# Nanobody variants against a Methylocystaceae acylphosphatase

Target acylphosphatase: MSRRIVRFFVAGRVQGVGFRNFLVREANARSLDGWTRNRADGSVETLVAGPEQDIAAFLAAAARGPSASRVDRLWEAPAEADALSGVEGFGMAATF

Starting nanobody: ELQLVESGGGLVQAGGSLTVSCAASGFSFRIEYMGWSRQAPGKERELVAGILSSGRTIYADTVKGRFTISRDNAKNTLYLQMNSLKPEDTAMYYCARDVYNEEREERKAYWGQGTQVTVSG

Modelled complex:
């Protein structure tokens, strides 16, 4: 199966509510690679790689979020074709 | 400046159907997200459905299988078809867009004023 890379953001009440931990659990449950981080504008940015079907399920989970969150918007942004080359596993990255 | 106007709301019986529309006008930078959110009185706004730049659609679990988001690019209009409506679907429905301004390297969100959907039980 071809590996897809997706960069996306969530906005709303998504910081300080366990969102990144939630995404780490959801990604590891699906063996997806990548990272998630807080952004200074209050959004959560995620770069994720894996099979398309698993990414689609991960995006659906991100749109729901953990119980303490409120996701208002979710959007994709461009990702470099090699952004996660050689990366295995999914974790948190530093706030940017 | 981009403006979003929702329409098509109204009163409908439980089990019924309704389509709400969101017409966009004015100048717009590159669209990265179009979607519907809703807010019932005294409750927080929640995302209902969205179309991502890849064409992927997302739905809240509470509406999956009953609601369908779609767009008509020629009319610059976003739709939400709502079937099997329940009293808990009663809310003000808002459309939103995220756009990317390459010159300023900024994303900006635009929201409509909302259209009321009331489902009587």
């Amino acid at each position: 199966m071809s590996r897809r890379i997706v960069r996306f953001f969530v906005a709303g009440r998504v910081q300080g509510v366990g969102f990144r931990n939630f995404l780490v659990r959801e990604a590891n449950a699906r063996s997806l690679d990548g990272w998630t981080r807080n952004r200074a504008d209050g959004s959560v940015e995620t770069l994720v790689a894996g099979p398309e079907q698993d990414i689609a399920a991960f995006l659906a989970a991100a749109a729901r979020g953990p119980s303490a969150s409120r996701v208002d918007r979710l959007w994709e942004a461009p990702a470099e074709a090699d952004a996660l080359s050689g990366v295995e596993g999914f974790g948190m990255a530093a706030t940017f | 400046e981009l403006q979003l106007v929702e329409s098509g709301g109204g009163l409908v019986q439980a089990g019924g159907s309704l389509t709400v529309s969101c017409a966009a006008s004015g100048f717009s930078f590159r669209i990265e997200y179009m979607g519907w959110s809703r807010q019932a009185p005294g409750k927080e706004r929640e995302l209902v459905a969205g179309i991502l730049s890849s064409g992927r659609t997302i739905y809240a679990d509470t509406v999956k299988g009953r609601f369908t988001i779609s767009r008509d690019n020629a009319k610059n209009t976003l739709y939400l078809q709502m079937n099997s409506l329940k009293p808990e679907d009663t809310a003000m429905y808002y459309c939103a867009r995220d756009v990317y301004n390459e010159e300023r390297e900024e994303r900006k969100a635009y929201w409509g004023q909302g259209t009321q959907v009331t489902v009587s039980g």

The site centred on the target strand running from Arg70 to Ala77, where charged Asp72, Arg73 and Glu76 lie among hydrophobic Val71, Leu74 and Trp75. The binder's framework met the beginning of this stretch, and its three CDR loops covered target Arg73 to Glu76. Salt bridges also reached target Glu52 and Arg64, both helical, and target Arg13 in a loop.

All structures and binding effects here were predicted by computation, and none was measured. Numbering is sequential along each chain and follows no antibody scheme. Residues belong to the binder unless marked as the target's, and "the parent" means the best design at the time.

## 1. Ser54Asp/Arg107Gln

The model said that Ser54Asp/Arg107Gln greatly weakened the interface. In the parent, CDR2 Ser54 hydrogen-bonded to target Glu76 through both backbone and side chain, while CDR3 Arg107 lay against target Trp75. The mutant could not be placed reliably. An aspartate beside target Glu76 would plausibly be repelled, though the two changes were not separated.

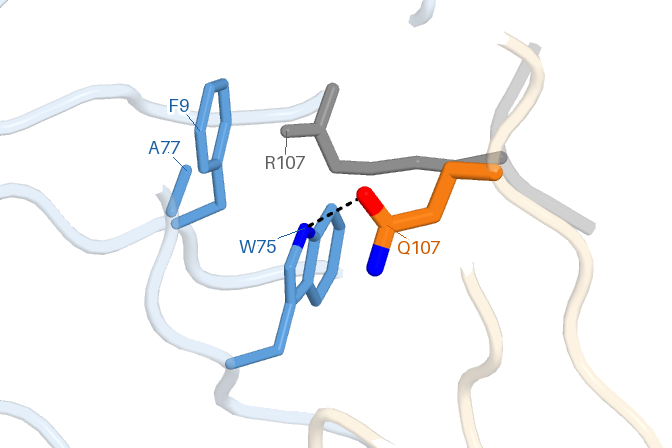
Arg107Gln near target Phe9, Trp75 and Ala77, with the old side chain in gray, the new one in orange and target residues in blue. Only one of the repeated predictions is pictured each time, with dashes for its possible hydrogen bonds; some don't hold up in repeat predictions, and the text doesn't count them.

## 2. Arg56Tyr

Arg56Tyr probably left the binder holding the target far less tightly, according to the prediction. Arg56 in CDR2 had formed salt bridges with target Glu52 and Glu76, and no dependable complex emerged without it. A neutral ring cannot balance those carboxylates, which may explain the loss.

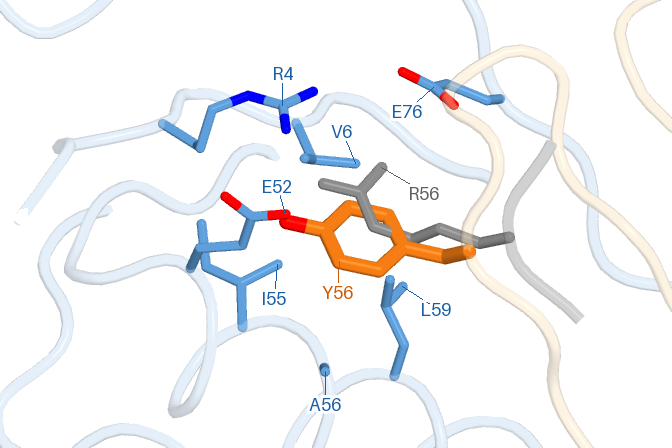
Arg56Tyr among target Arg4, Glu52, Leu59 and Glu76.

## 3. Arg56Val/Asp98Thr

Compared with the parent, the binder carrying Arg56Val/Asp98Thr showed a large loss of predicted affinity. The changes removed the charges that had paired Arg56 with target Glu52 and Glu76, and CDR3 Asp98 with target Arg73. The mutant's binding mode was uncertain, and neither change could be blamed individually.

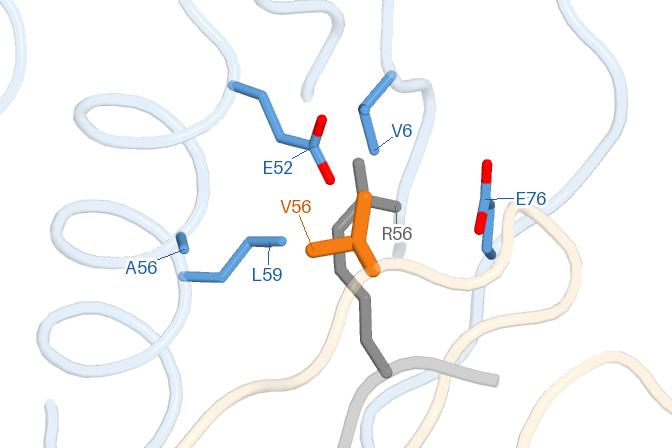
Arg56Val with target Glu52, Leu59 and Glu76.

## 4. Glu32Tyr

Carrying Glu32Tyr, the binder was expected to attach much less firmly. Glu32 in CDR1 had rested against target Trp75, and the mutant found no convincing position on the target. The ring may have been too bulky there, but the contacts did not settle the cause.

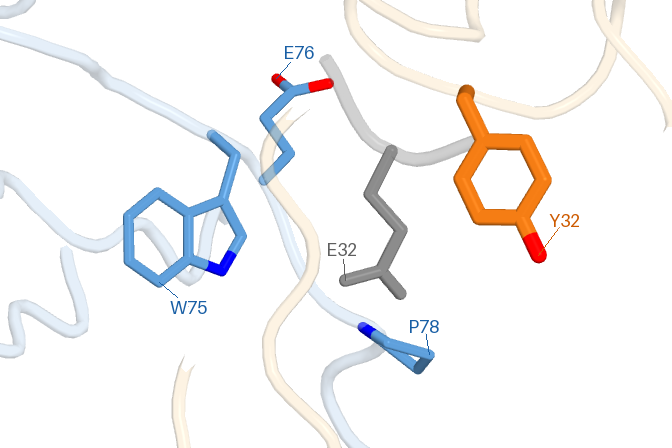
Glu32Tyr laid onto the parent's pose, beside target Trp75, Glu76 and Pro78.

## 5. Ile58Val/Asp98Glu

With Ile58Val/Asp98Glu present, the binder's modelled hold on the target tightened. In CDR2, Ile58 had touched target Leu74, whereas Val58 met target Leu59 and Ala63. The longer Glu98 kept the salt bridge to target Arg73 and the packing against target Arg73 and Trp75. Either the shifted hydrophobic contact or the added reach could have helped. Both changes were carried forward.

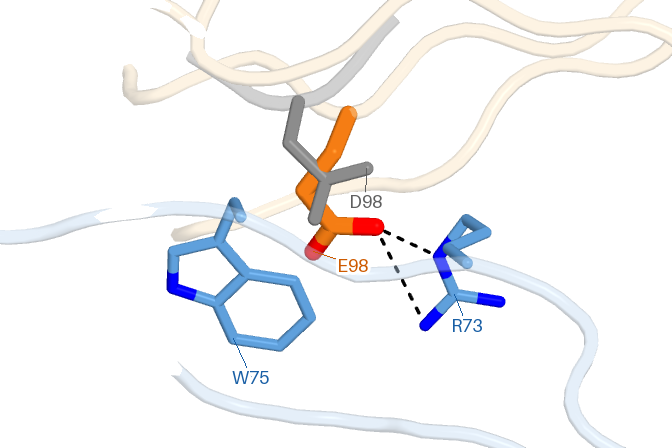
Asp98Glu beside target Arg73 and Trp75.

## 6. Glu98Thr

The model indicated that Glu98Thr strengthened the interface. Threonine replaced the salt bridge to target Arg73 with a hydrogen bond and stayed against target Trp75. Position 98 apparently did not need a charge, perhaps because a neutral polar group is less costly to shield from water beside an indole ring. This mutant became the parent.

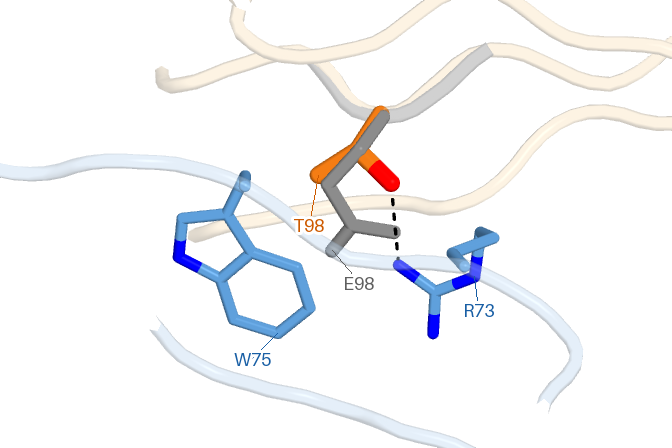
Glu98Thr with target Arg73 and Trp75.

## 7. Ala109Gln

Relative to the parent, the Ala109Gln binder showed a steep drop in computed affinity. Ala109 in CDR3 had sat against target Arg73, and glutamine kept that contact while adding a hydrogen bond. However, Thr98 lost its own bond to that arginine, and Val58 left target Leu59. The new bond seemed to come at the expense of the surrounding fit.

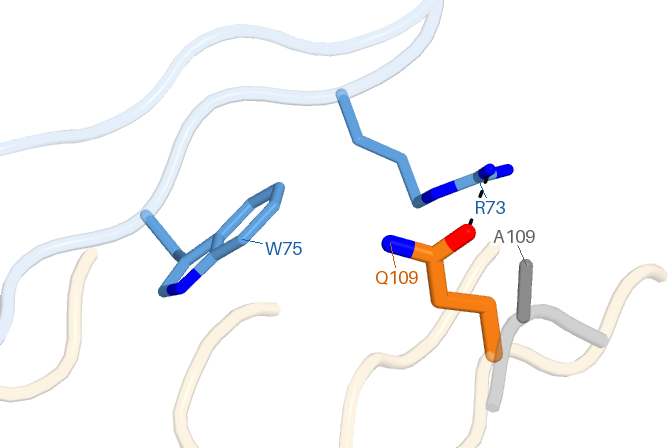
Ala109Gln near target Arg73 and Trp75.

## 8. Ser53Asn/Val58Ala

Bearing Ser53Asn/Val58Ala, the binder was predicted to attach far less firmly. In this parent, CDR2 Ser53 only grazed target Glu76, while Val58 leaned on target Leu59 and Ala63. The mutant gave no trustworthy arrangement. Alanine offers less hydrophobic surface and asparagine might crowd the loop, so either could have contributed.

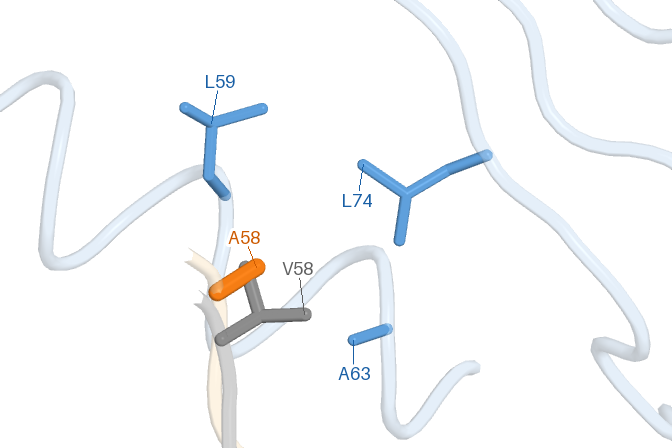
Val58Ala with target Leu59, Ala63 and Leu74.

## 9. Phe29Gly/Ala109Gln

Once Phe29Gly/Ala109Gln was in place, the binder's computed hold loosened sharply. Position 29 in CDR1 had no lasting target contact before or after, although glycine could make the loop more flexible. Gln109 still touched target Arg73, but that arginine lost its packing with Tyr33 and its hydrogen bond with Thr98, and Trp111 parted from target Asp72. Together with mutant 7, this suggested that glutamine at 109 disturbed its neighbours.

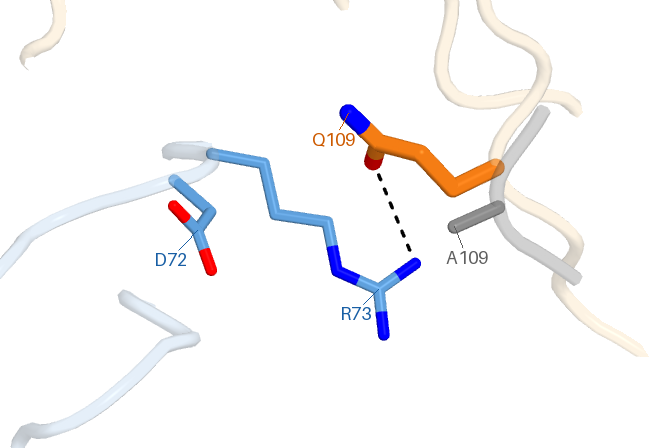
Ala109Gln beside target Asp72 and Arg73.

## 10. Thr98Gln/Arg107Phe

According to the model, Thr98Gln/Arg107Phe strengthened the interface. Gln98 preserved the hydrogen bond to target Arg73 and the contact with target Trp75. Where Arg107 had touched only target Trp75, Phe107 spread across target Phe9, Trp75 and Ala77, a nonpolar patch well suited to an aromatic ring.

In the framework, Ser37 gained a hydrogen bond to the backbone of target Asp72, Leu47 paired backbone to backbone with target Val71, and Glu44 settled against target Arg70. Arg45 no longer sat close to the like charge of target Arg70, while Val58 lost touch with target Leu59 and Ala63. The broader packing at 107 was a plausible source of the gain, but neither change was tested alone. Both were kept.

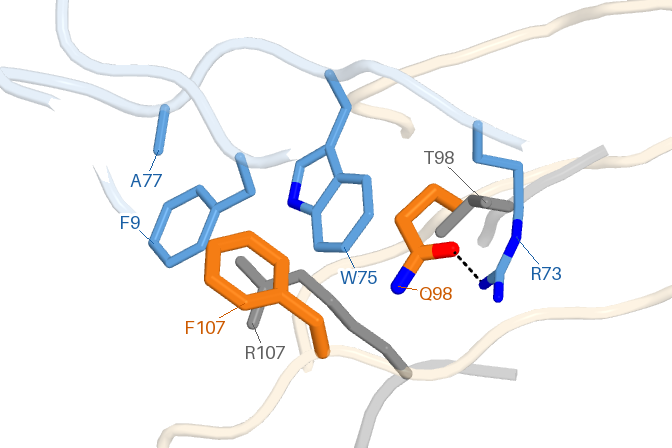
Arg107Phe and Thr98Gln with target Phe9, Arg73, Trp75 and Ala77.

## 11. Arg56Tyr

On the new parent, Arg56Tyr probably left binding much less tight, as modelled. The tyrosine hydrogen-bonded to target Arg4 and lay against target Arg4, Glu52, Ala56 and Leu59. Elsewhere, Glu46 gained a salt bridge to target Arg70 and Val58 returned to target Leu59, while Glu32 left target Trp75. The new contacts apparently could not make up for the arginine's bridges to target Glu52 and Glu76.

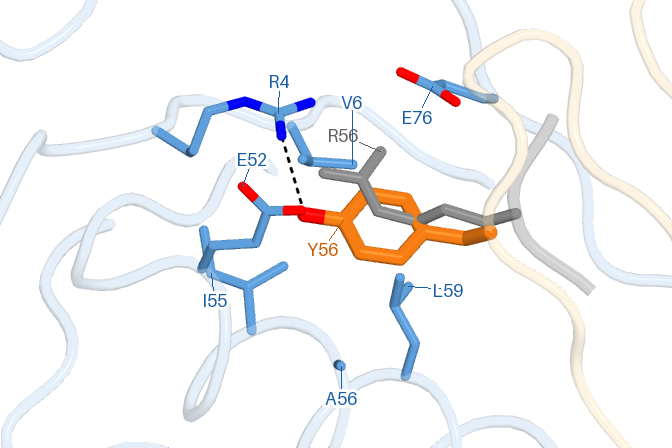
Arg56Tyr among target Arg4, Glu52, Ala56, Leu59 and Glu76.

## 12. Arg56Lys/Phe107Val

Against the parent, the binder with Arg56Lys/Phe107Val showed a large fall in predicted affinity. Its placement on the target was unresolved. Lysine kept the positive charge but lacked the broad guanidinium group that may help arginine span target Glu52 and Glu76. Valine offered less surface to the patch around target Trp75, so the loss could not be assigned to lysine alone.

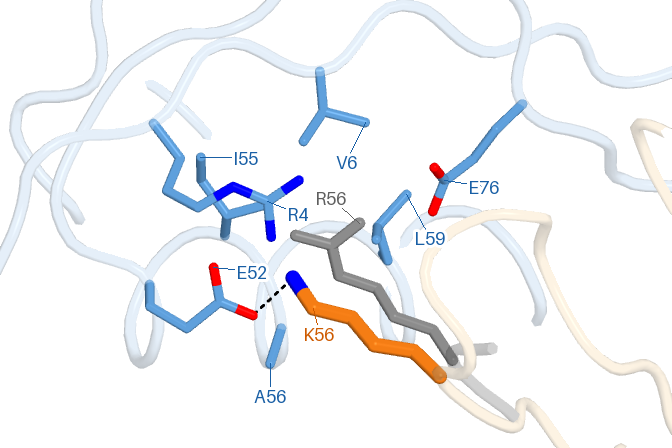
Arg56Lys with target Glu52, Leu59 and Glu76.

## 13. Arg30Met/Phe107Val

Carrying Arg30Met/Phe107Val, the binder was expected to attach far more weakly. Arg30 in CDR1 had merely brushed target Pro78, whereas Phe107 had covered target Phe9, Trp75 and Ala77. Neither replacement kept a consistent contact, and target Arg73 gained packing with Gln98 but lost it with Leu47. Valine's short reach seemed the likelier cause, though it was not isolated.

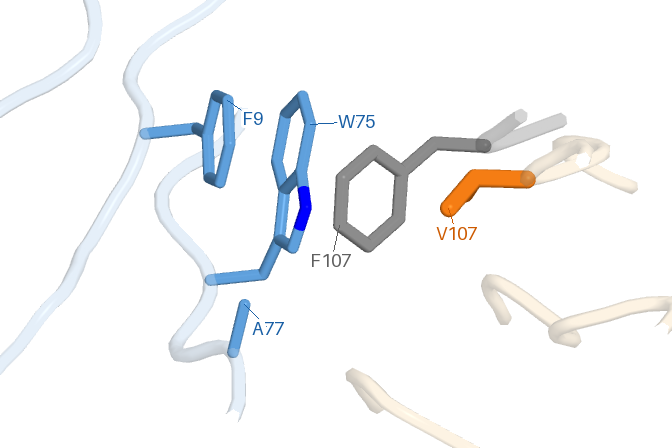
Phe107Val near target Phe9, Trp75 and Ala77.

## 14. Tyr33Arg

With Tyr33Arg present, the binder's predicted grip loosened greatly. Tyr33 in CDR1 had lain across target Arg73, Leu74 and Trp75 at the centre of the site, and the mutant had no well-defined bound position. Arginine removed a flat packing surface and probably brought a positive charge close to target Arg73.

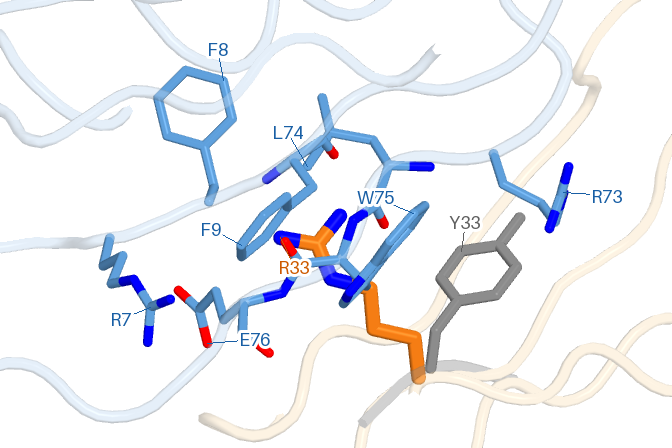
Tyr33Arg laid onto the parent's pose, near target Arg7, Arg73, Leu74 and Trp75.

## 15. Tyr33Ile/Ala96Glu

The model said that Tyr33Ile/Ala96Glu severely weakened the interface. Ala96 in CDR3 had only just reached target Arg73, and although a glutamate might in principle pair with that arginine, no reliable complex resulted. Branched isoleucine may have been a poor substitute for the ring over target Arg73 to Trp75, or the glutamate may have lacked room.

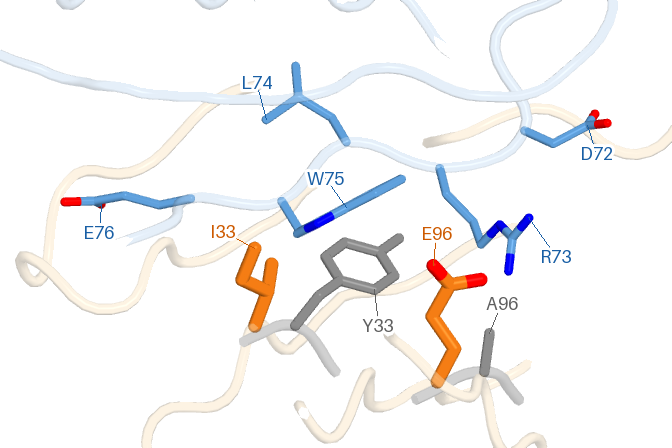
Tyr33Ile and Ala96Glu along target Asp72 to Glu76.

## 16. Ser54Asn/Gln98Leu

By prediction, Ser54Asn/Gln98Leu probably left the binder much less tightly bound. The parent's Ser54 and Gln98 had hydrogen-bonded to target Glu76 and Arg73, respectively. Leucine's side chain cannot make such a bond, and asparagine might not fit where serine did. Both explanations remained tentative because the mutant's orientation was unclear.

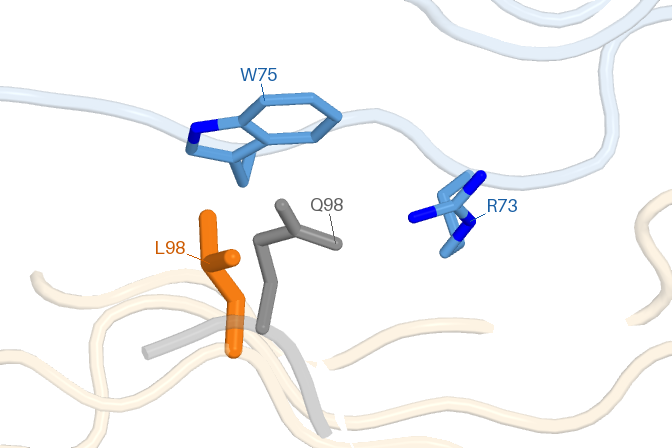
Gln98Leu laid onto the parent's pose, beside target Arg73 and Trp75.

## 17. Leu52His/Gln98Tyr

In comparison to the parent, the binder carrying Leu52His/Gln98Tyr showed a heavy loss of computed affinity. Leu52 in CDR2 had nestled against target Leu74 and Glu76, and Gln98 had engaged target Arg73 and Trp75. The mutant could not be positioned with certainty. Histidine may have been too polar for the first spot, or tyrosine too large for the second.

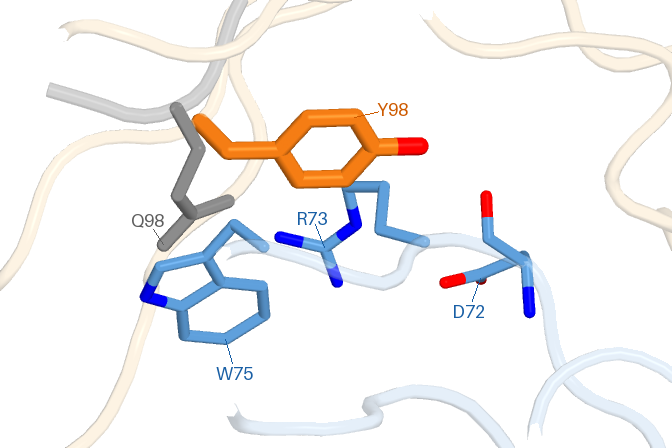
Gln98Tyr laid onto the parent's pose, with target Asp72, Arg73 and Trp75.

## 18. Ser53Gly/Arg56Tyr

Bearing Ser53Gly/Arg56Tyr, the binder was predicted to attach much less firmly. Gly53 used its backbone to replace serine's hydrogen bond to target Glu76. Tyr56 hydrogen-bonded to target Arg4 and contacted target Arg4, Val6, Glu52, Ile55, Ala56 and Leu59. Glu32 also gained a backbone bond with target Glu76, and Leu52 and Val58 reached target Leu59. Again, wider contact did not appear to offset the lost Arg56 salt bridges.

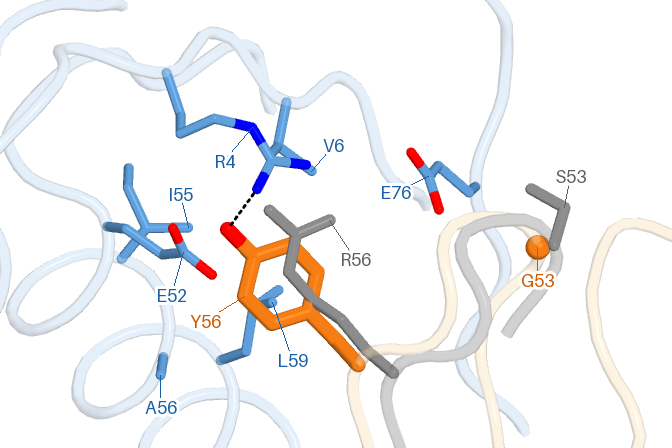
Arg56Tyr and Ser53Gly with target Arg4, Val6, Glu52, Leu59 and Glu76.

## 19. Gln98Met

With Gln98Met in place, the binder's modelled hold became far looser. Glutamine had hydrogen-bonded to target Arg73 while resting on target Trp75, and the mutant yielded no credible binding geometry. Methionine is similar in size but has no amide, which pointed to the hydrogen bond as the important feature.

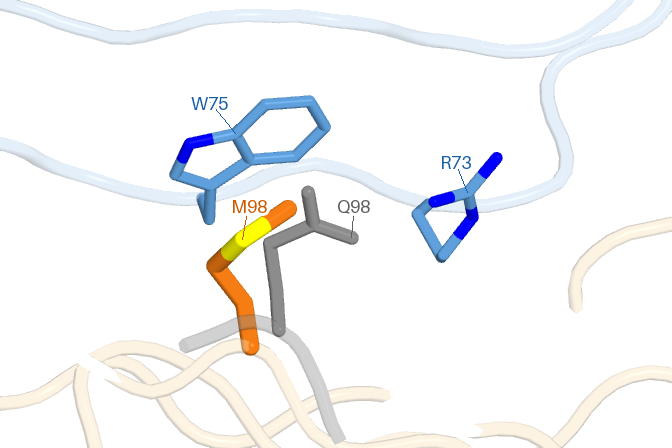
Gln98Met laid onto the parent's pose, beside target Arg73 and Trp75.

## The best design and what the target wants

Mutant 10 ranked best overall, with this sequence: ELQLVESGGGLVQAGGSLTVSCAASGFSFRIEYMGWSRQAPGKERELVAGILSSGRTVYADTVKGRFTISRDNAKNTLYLQMNSLKPEDTAMYYCARQVYNEEREEFKAYWGQGTQVTVSG

It differed from the start by Ile58Val/Asp98Gln/Arg107Phe, and its predicted binding was far better.

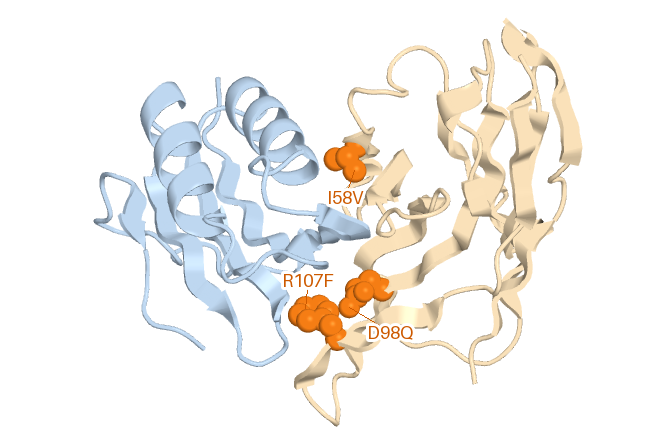
The final complex, with the target in pale blue, the binder in pale orange and the side chains that differ from the start as orange spheres.

The predictions favored a binder that surrounded target Arg73 and Trp75. Aromatic rings suited position 33, across target Arg73 to Trp75, and position 107, on target Phe9, Trp75 and Ala77. Position 98 did best with threonine or glutamine, both neutral and able to hydrogen-bond to target Arg73. Nearby, alanine was preferred to glutamine at 109, and glutamate to tyrosine at 32.

Around target Glu76, the favored arrangement had Arg56 bridging to target Glu52, small hydrogen-bond donors at 53 and 54, and leucine at 52, though positions 52 to 54 were only altered in double mutants. Val58 was retained without a lasting contact. Framework Ser37, Glu44, Leu47, Asp61 and Trp111 completed the interface and were never varied.

The predictions argued against trading the Arg56 salt bridges for packing, removing the rings at 33 or 107, putting a nonpolar or bulky side chain at 98, or placing an acid beside target Glu76. Added contacts were not favored when they displaced the existing polar bonds to target Glu52, Arg73 and Glu76.